# Reshaping a minibinder against the strand surface of an ABM domain

The surface covered by the binder was a stretch of β-strands and adjoining loops on a bacterial ABM domain-containing protein, with nonpolar side chains lying among polar and charged ones. The binder, a helical miniprotein of 65 residues, met it mainly through its first two helices.

Target sequence: MIHTTTVTLAPADVLARAQQFFADRVPHAAAFVEKSGPTFLTLRGQGGEEVVFGVWTDSENGVTRVRASTLFFDQAIDRFFSTLPLASQVEVA

Starting binder sequence: FYHFYYNVMKYIDTASKEQLKQVYILISFHYEVYRALGLDSEEVMEHFKEMINKADRKYDEKANQ

Modelled complex:
Amino acid sequence: MIHTTTVTLAPADVLARAQQFFADRVPHAAAFVEKSGPTFLTLRGQGGEEVVFGVWTDSENGVTRVRASTLFFDQAIDRFFSTLPLASQVEVA
Amino acid sequence: FYHFYYNVMKYIDTASKEQLKQVYILISFHYEVYRALGLDSEEVMEHFKEMINKADRKYDEKANQ
């Protein structure tokens, strides 16, 4: 499904962390880069599962918006988001 | 891609009205990423259209029962 969060990392840093996080999971839940760009990323699991990311700078609030989409790896996305430096305060995020 | 396509199509068959709203957003964003990364071959594009059309039809069926 769709997952969203806001973080204090630059877009490129978010995507780099996503690549590392999913590559480091146990083989059945791991996913690896299929295609990458400056603000978008596709990962593919060993069973053909897909995870896609989009990141955007919210310059008005000084944060990065992150969107992730998957059919099978929702729990992994939630865990990945919990590793990120979420916006320092809920009201500013 | 075809793993995603077949599983989305299968998901839509049994999805609730609320789940169809969520899957429409999922398909649309997945397509946006594919397009931005140059993964949107003509065949892939046709499959994205099929997924969207199926979700729309299923939603209309549940909304008009």

All structures here were modelled, so every effect on binding is a prediction rather than a measurement. In each round a script made substitutions in the running best, and the variant was compared with that design.

## Round 1: Phe4 to Pro and Leu26 to Gly

Phe4, in the binder's first helix, lay against target Glu50, and Leu26, in the second, touched target Met1. Changing them to Pro and Gly was expected to hurt binding greatly, and the starting design was retained. The variant had no reliable placement on the target. Both new residues tend to destabilize helices, which may have undermined the binding face.

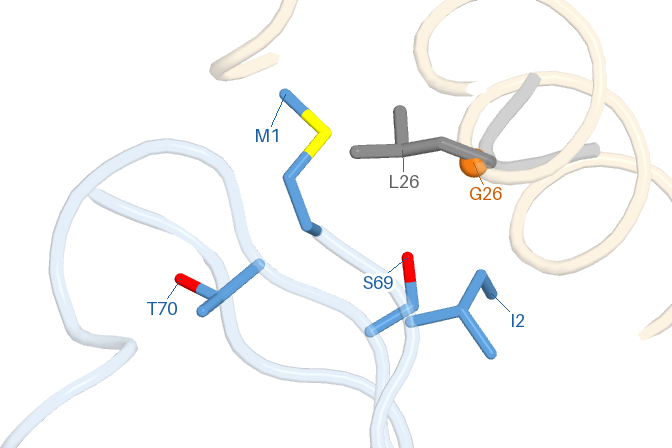
Leu26 to Gly laid onto the earlier pose, with the old side chain gray, the new residue orange and target Met1, Ile2, Ser69 and Thr70 blue. Only one of the repeated predictions is pictured each time, with dashes for its possible hydrogen bonds; the text follows the consensus of the predictions, so the two can differ.

## Round 2: Gln22 to Lys and Phe29 to His

In the second helix, Gln22 grazed target Met1, whereas Phe29 lay across target Ile2, Val52, Gly54, Trp56 and Arg67 to Ser69. With Lys and His in their places, the modelled interface deteriorated sharply. No convincing complex emerged, plausibly because a smaller, more polar ring suited that broad patch poorly.

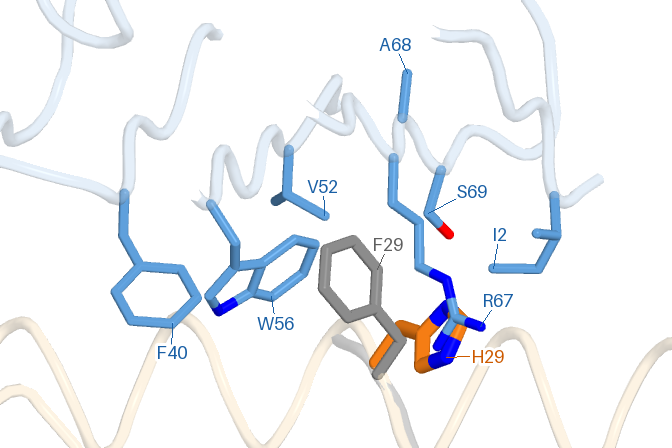
Phe29 to His laid onto the earlier pose, near target Val52, Trp56 and Arg67.

## Round 3: Phe1 to Gln and Leu39 to Val

The binder's terminal Phe1 hydrogen-bonded through its backbone to target Glu50, and Leu39, in a loop, rested on target Lys35. Substituting Gln and Val was expected to hurt, and neither was kept. Gln1 only brushed target Arg44 and Glu50, while Val39 still reached Lys35. Binder His3 also lost its hydrogen bond to target Gly47, so a loosened amino terminus may have outweighed contacts gained elsewhere.

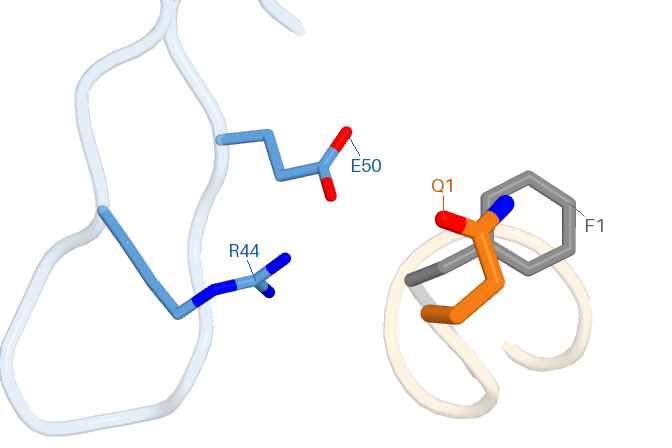
Phe1 to Gln beside target Arg44 and Glu50.

## Round 4: Phe1 to Lys and His3 to Asn

Lys replaced Phe1, the partner of target Glu50, and Asn replaced His3, which hydrogen-bonded to the backbone of target Gly47 and Gly48 and touched Glu49 and Phe72. The modelled interface deteriorated. Lys1 found no lasting partner and Asn3 merely skimmed target Arg44 and Gly48, again suggesting a weaker hold at this end.

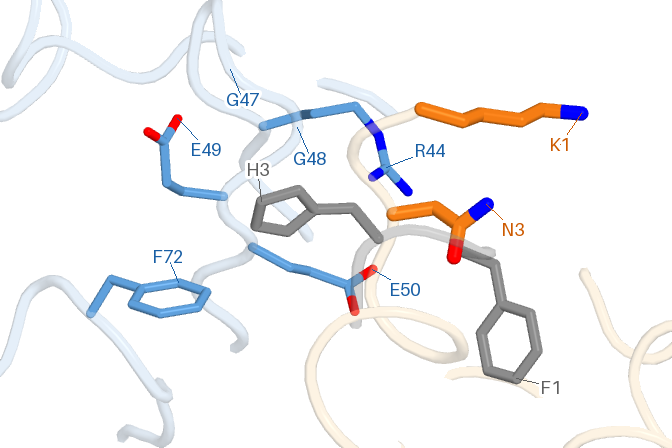
His3 to Asn and Phe1 to Lys near target Arg44, Gly47, Gly48 and Glu50.

## Round 5: Phe1 to Val and Tyr11 to Asn

Tyr11, in the first helix, leaned on target Met1. It became Asn, while Phe1, bonded to target Glu50, became Val. The pair was expected to hurt severely. The binder could not be positioned with confidence, perhaps because two large rings had given way to short side chains.

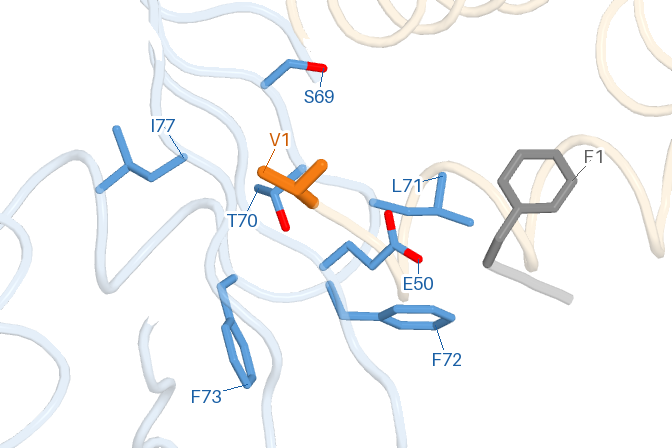
Phe1 to Val laid onto the earlier pose, with target Glu50, Leu71 and Phe72.

## Round 6: Phe1 to Asn and Tyr11 to His

The same binder residues, still contacting target Glu50 and Met1, were changed to Asn and His. A large deterioration of the modelled interface followed, leaving the starting design as the running best. The bound arrangement was uncertain. A polar ring may have been a poor substitute for Tyr11, although the terminal change could also have been responsible.

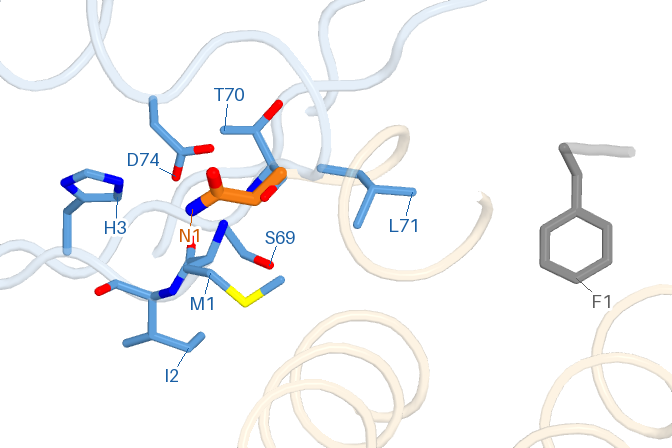
Phe1 to Asn laid onto the earlier pose, with target Met1, Ile2 and Leu71.

## Round 7: Ile25 to Asp and His47 to Lys

Ile25, in the second helix, sat against target Ile2, while His47, in the third, had no regular contact with the target. With Asp and Lys, the modelled interface improved, and this variant became the running best. Asp25 scarcely reached Ile2. Binder Tyr11 gained contact with target Leu71, and binder Phe29 lost target Ile2 and Gly54. These shifts did not clearly explain the gain.

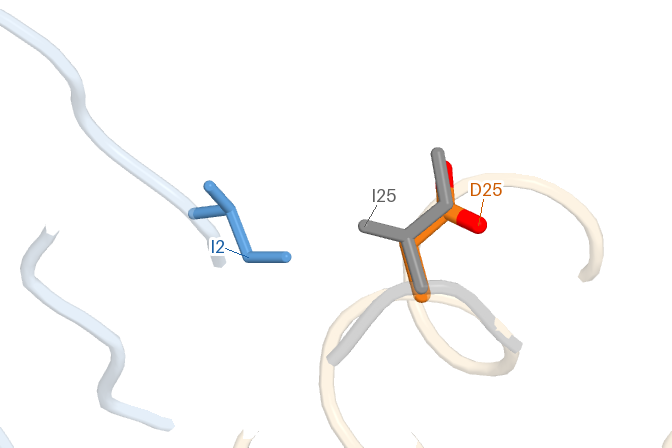
Ile25 to Asp beside target Ile2.

## Round 8: Tyr11 to Ile and Ala36 to Leu

Tyr11 now spanned target Met1 and Leu71, and Ala36, late in the second helix, touched target Phe40. Exchanging them for Ile and Leu was expected to hurt, and the pair was dropped. Leu36 still met Phe40, but Ile11 left Met1 and only grazed Leu71. Binder Phe4 and Val8 gained contact with Leu71, apparently without making up for the reach of the lost ring.

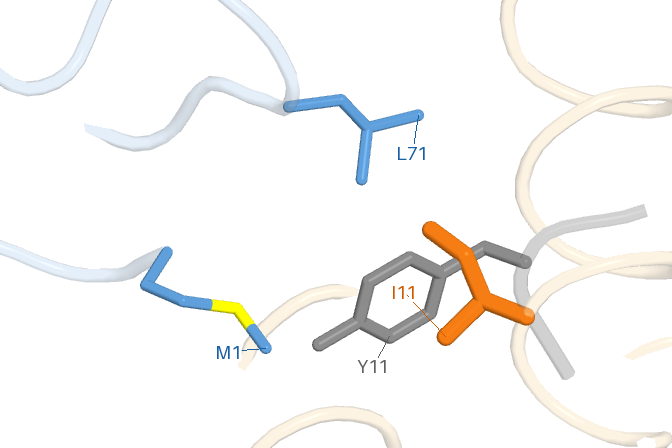
Tyr11 to Ile beside target Met1 and Leu71.

## Round 9: Leu26 to Phe and Leu39 to Pro

Leu26, lying against target Met1 and Leu71, became Phe, and Leu39, on target Lys35, became Pro. The modelled interface deteriorated greatly. No dependable binding mode remained; the ring may have crowded its neighbours, or proline may have distorted the binder's loop.

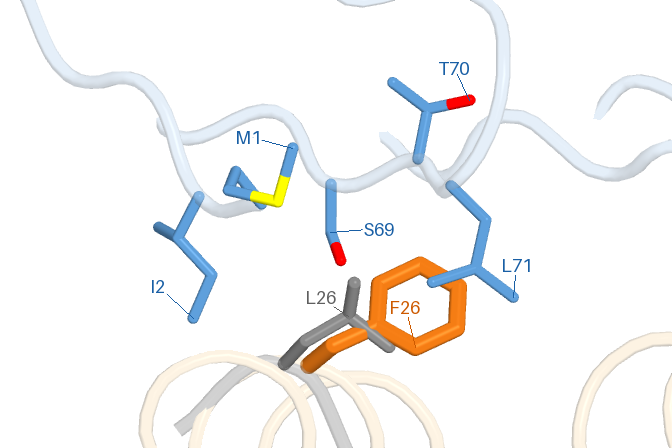
Leu26 to Phe near target Met1, Ser69 and Leu71.

## Round 10: Phe4 to Met and Phe29 to Met

Methionine replaced both Phe4, by now only glancing off target Glu50, and Phe29, which covered target Val52, Phe53, Trp56 and Arg67 to Ser69. This was expected to hurt badly. The variant settled into no trustworthy pose, suggesting that flexible nonpolar chains could not stand in for a flat, rigid ring at one or both sites.

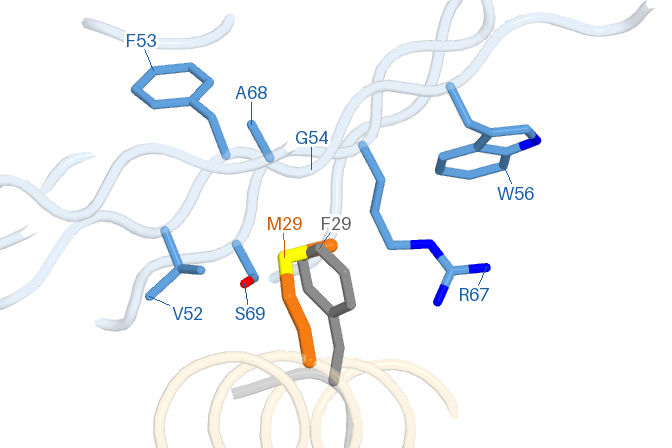
Phe29 to Met among target Val52, Trp56, Arg67 and Ser69.

## Round 11: His3 to Thr and Ala36 to Gly

His3 hydrogen-bonded to the backbone of target Gly47 and lay on Gly48, while Ala36 met target Phe40. Their replacement by Thr and Gly was expected to help, and both were carried forward. Thr3 kept the Gly48 contact without the hydrogen bond, and Gly36 hardly reached Phe40. Binder Phe29 regained target Gly54 and binder Leu37 added target Thr42, so the smaller residues may have let the second helix sit closer to the strands.

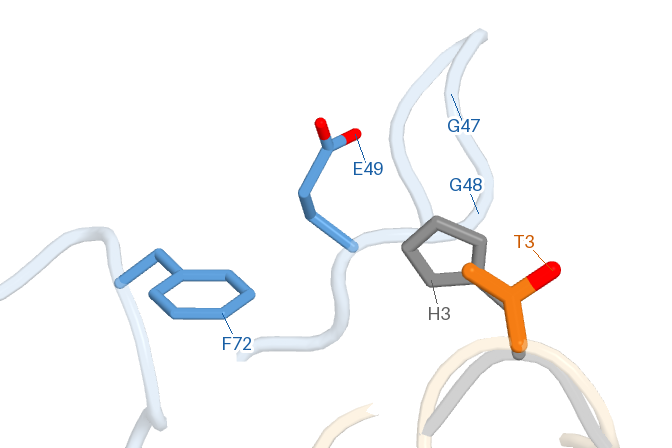
His3 to Thr near target Gly47, Gly48, Glu49 and Phe72.

## Round 12: Tyr11 to Phe and Lys17 to Leu

Tyr11, on target Met1 and Leu71, became Phe, and Lys17, a second-helix residue with no stable target partner, became Leu. The modelled interface improved, giving a new running best. Phe11 held the same contacts and Leu17 stayed off the interface. Removing the hydroxyl may have suited the ring's nonpolar neighbours, or Leu17 may have steadied the helix; the contacts could not distinguish these possibilities.

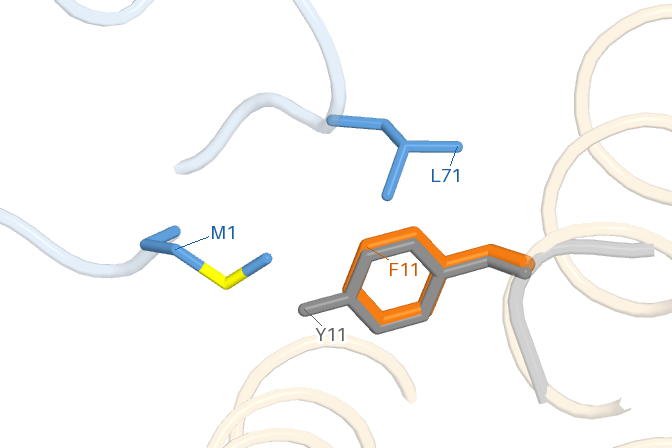
Tyr11 to Phe beside target Met1 and Leu71.

## Round 13: Asn7 to Asp and Leu39 to Phe

Asn7, in the first helix, rested on target Phe72, and Leu39 on target Lys35. Introducing Asp and Phe was expected to hurt greatly, and neither was retained. Both contacts survived, and Phe39 added target Glu34. However, binder Phe1 lost its hydrogen bond to target Glu50, and binder Tyr34 and Leu37 left target Thr42. The larger loop residue may have shifted the binder, or the added negative charge may have been unfavorable near the target's glutamates.

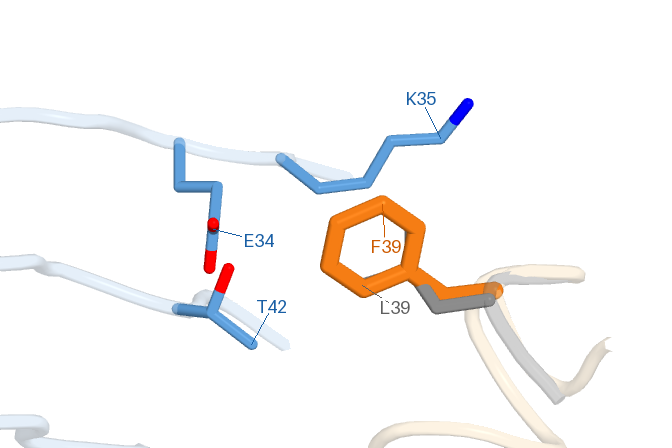
Leu39 to Phe near target Glu34, Lys35 and Thr42.

## Round 14: Phe11 to Glu and Phe29 to Arg

Phe11 covered target Met1 and Leu71, and Phe29 the strand patch around target Gly54. When they became Glu and Arg, the modelled interface deteriorated drastically. No credible pose was found, consistent with the cost of burying charges against largely nonpolar surfaces.

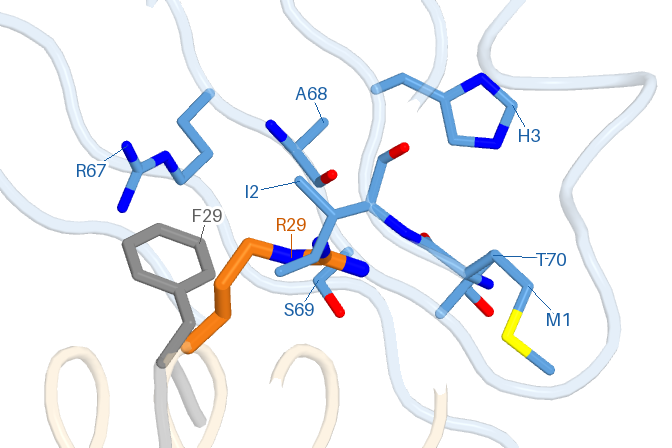
Phe29 to Arg laid onto the earlier pose, with target Ile2, Arg67 and Ser69.

## Round 15: Val33 to Tyr and Leu37 to Gln

Along the second helix, Val33 touched target Phe40 and Val52, and Leu37 lay against target Lys35, Ser36 and Phe40 to Thr42. Tyr and Gln at these positions were expected to hurt severely. The binder's placement became uncertain, possibly because Tyr was too bulky for the space or Gln too polar to replace leucine.

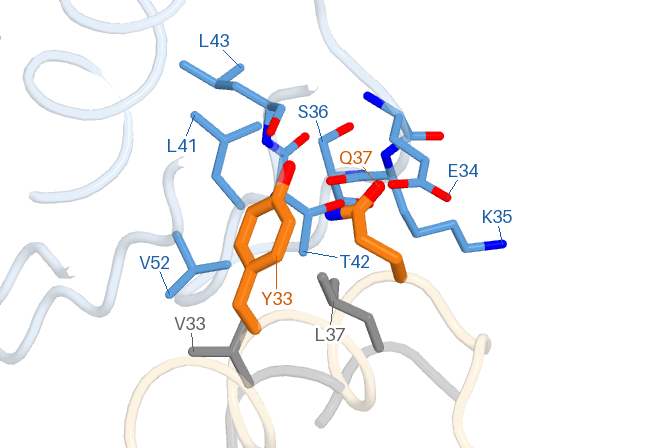
Val33 to Tyr and Leu37 to Gln laid onto the earlier pose, near target Lys35, Thr42 and Val52.

## Round 16: Phe1 to Lys and Phe4 to His

Phe1 and Phe4 both met target Glu50, through a backbone hydrogen bond and side-chain packing respectively. Changing them to Lys and His made the modelled interface deteriorate steeply. With no well-defined complex to inspect, the loss of nonpolar bulk at the amino terminus was only a tentative explanation.

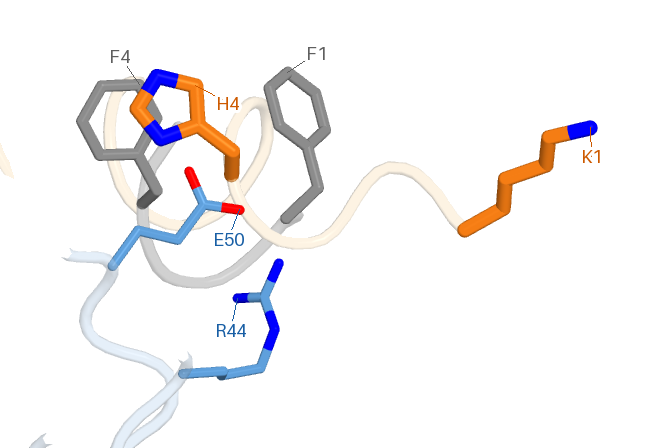
Phe4 to His and Phe1 to Lys beside target Arg44 and Glu50.

## Round 17: Gln22 to Lys and Glu50 to Ser

Gln22, which brushed target Met1, became Lys, and the binder's own Glu50, a third-helix residue without a steady target contact, became Ser. The modelled interface was essentially unchanged, and the running best stood. Lys22 still brushed Met1 and Ser50 made no lasting contact. This tolerance suggested that Phe29 to His had caused the loss in round 2, though the surrounding sequence differed.

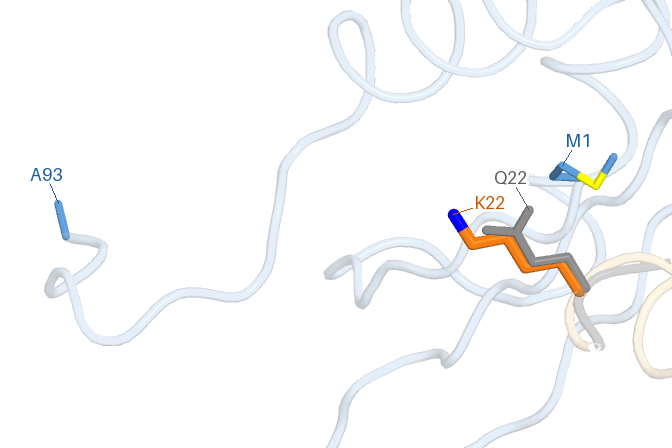
Gln22 to Lys with target Met1 and Ala93.

## Round 18: Asp25 to Phe and Phe29 to Leu

Asp25, just within reach of target Ile2, became Phe, while Phe29, on the patch around target Gly54 and Trp56, became Leu. The combination was expected to hurt greatly and was discarded. No reliable pose remained, so a ring placed one helical turn earlier apparently could not compensate for its removal at position 29.

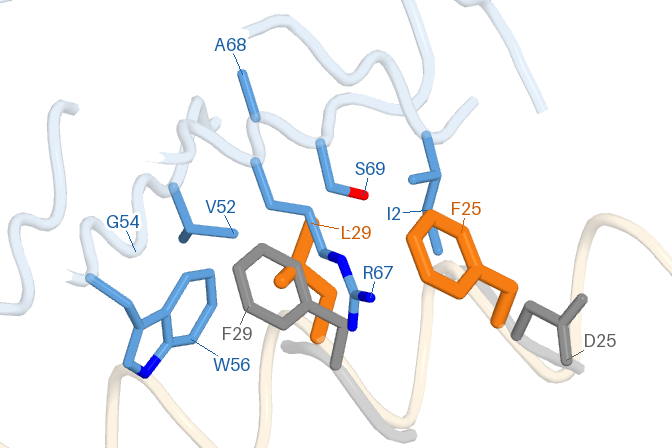
Phe29 to Leu and Asp25 to Phe laid onto the earlier pose, near target Ile2, Val52 and Trp56.

## The resulting design

The best design overall came from round 12 and carried Ile25 to Asp, His47 to Lys, His3 to Thr, Ala36 to Gly, Tyr11 to Phe and Lys17 to Leu. Its interface was modelled with confidence and was predicted to be far better than the original.

Final binder sequence: FYTFYYNVMKFIDTASLEQLKQVYDLISFHYEVYRGLGLDSEEVMEKFKEMINKADRKYDEKANQ

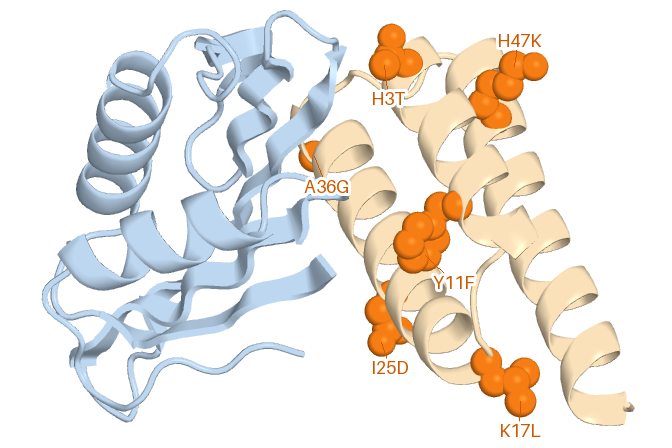
The final complex, with the target pale blue, the binder pale orange and side chains that differ from the start as orange spheres.

## What the target wants from a binder

Because substitutions came in pairs, preferences at single positions remained inferences. The predictions favored a second helix laid across the strands, with Phe29 covering target Val52 to Gly54, Trp56 and Arg67 to Ser69. Variants carrying His, Met, Arg or Leu there all fared far worse. Around it they favored a compact Val33 against target Phe40 and Val52, and leucines at 37 and 39 near target Lys35.

Target Met1 and Leu71 were best served by binder Leu26 and a large aromatic residue, Phe or Tyr, at 11. Target Glu50 formed the polar anchor, hydrogen-bonding to binder His30, Tyr34 and the Phe1 backbone, with Phe4 alongside, although His30 and Tyr34 were never varied.

The predictions accommodated small residues, Thr at binder position 3 and Gly at 36, and charges at the peripheral positions 22, 25 and 47. They disfavored designs that removed the phenylalanines at 1 and 4, introduced proline at 4 or 39, enlarged 26, 33 or 39, or put strongly polar side chains at 11, 29 or 37.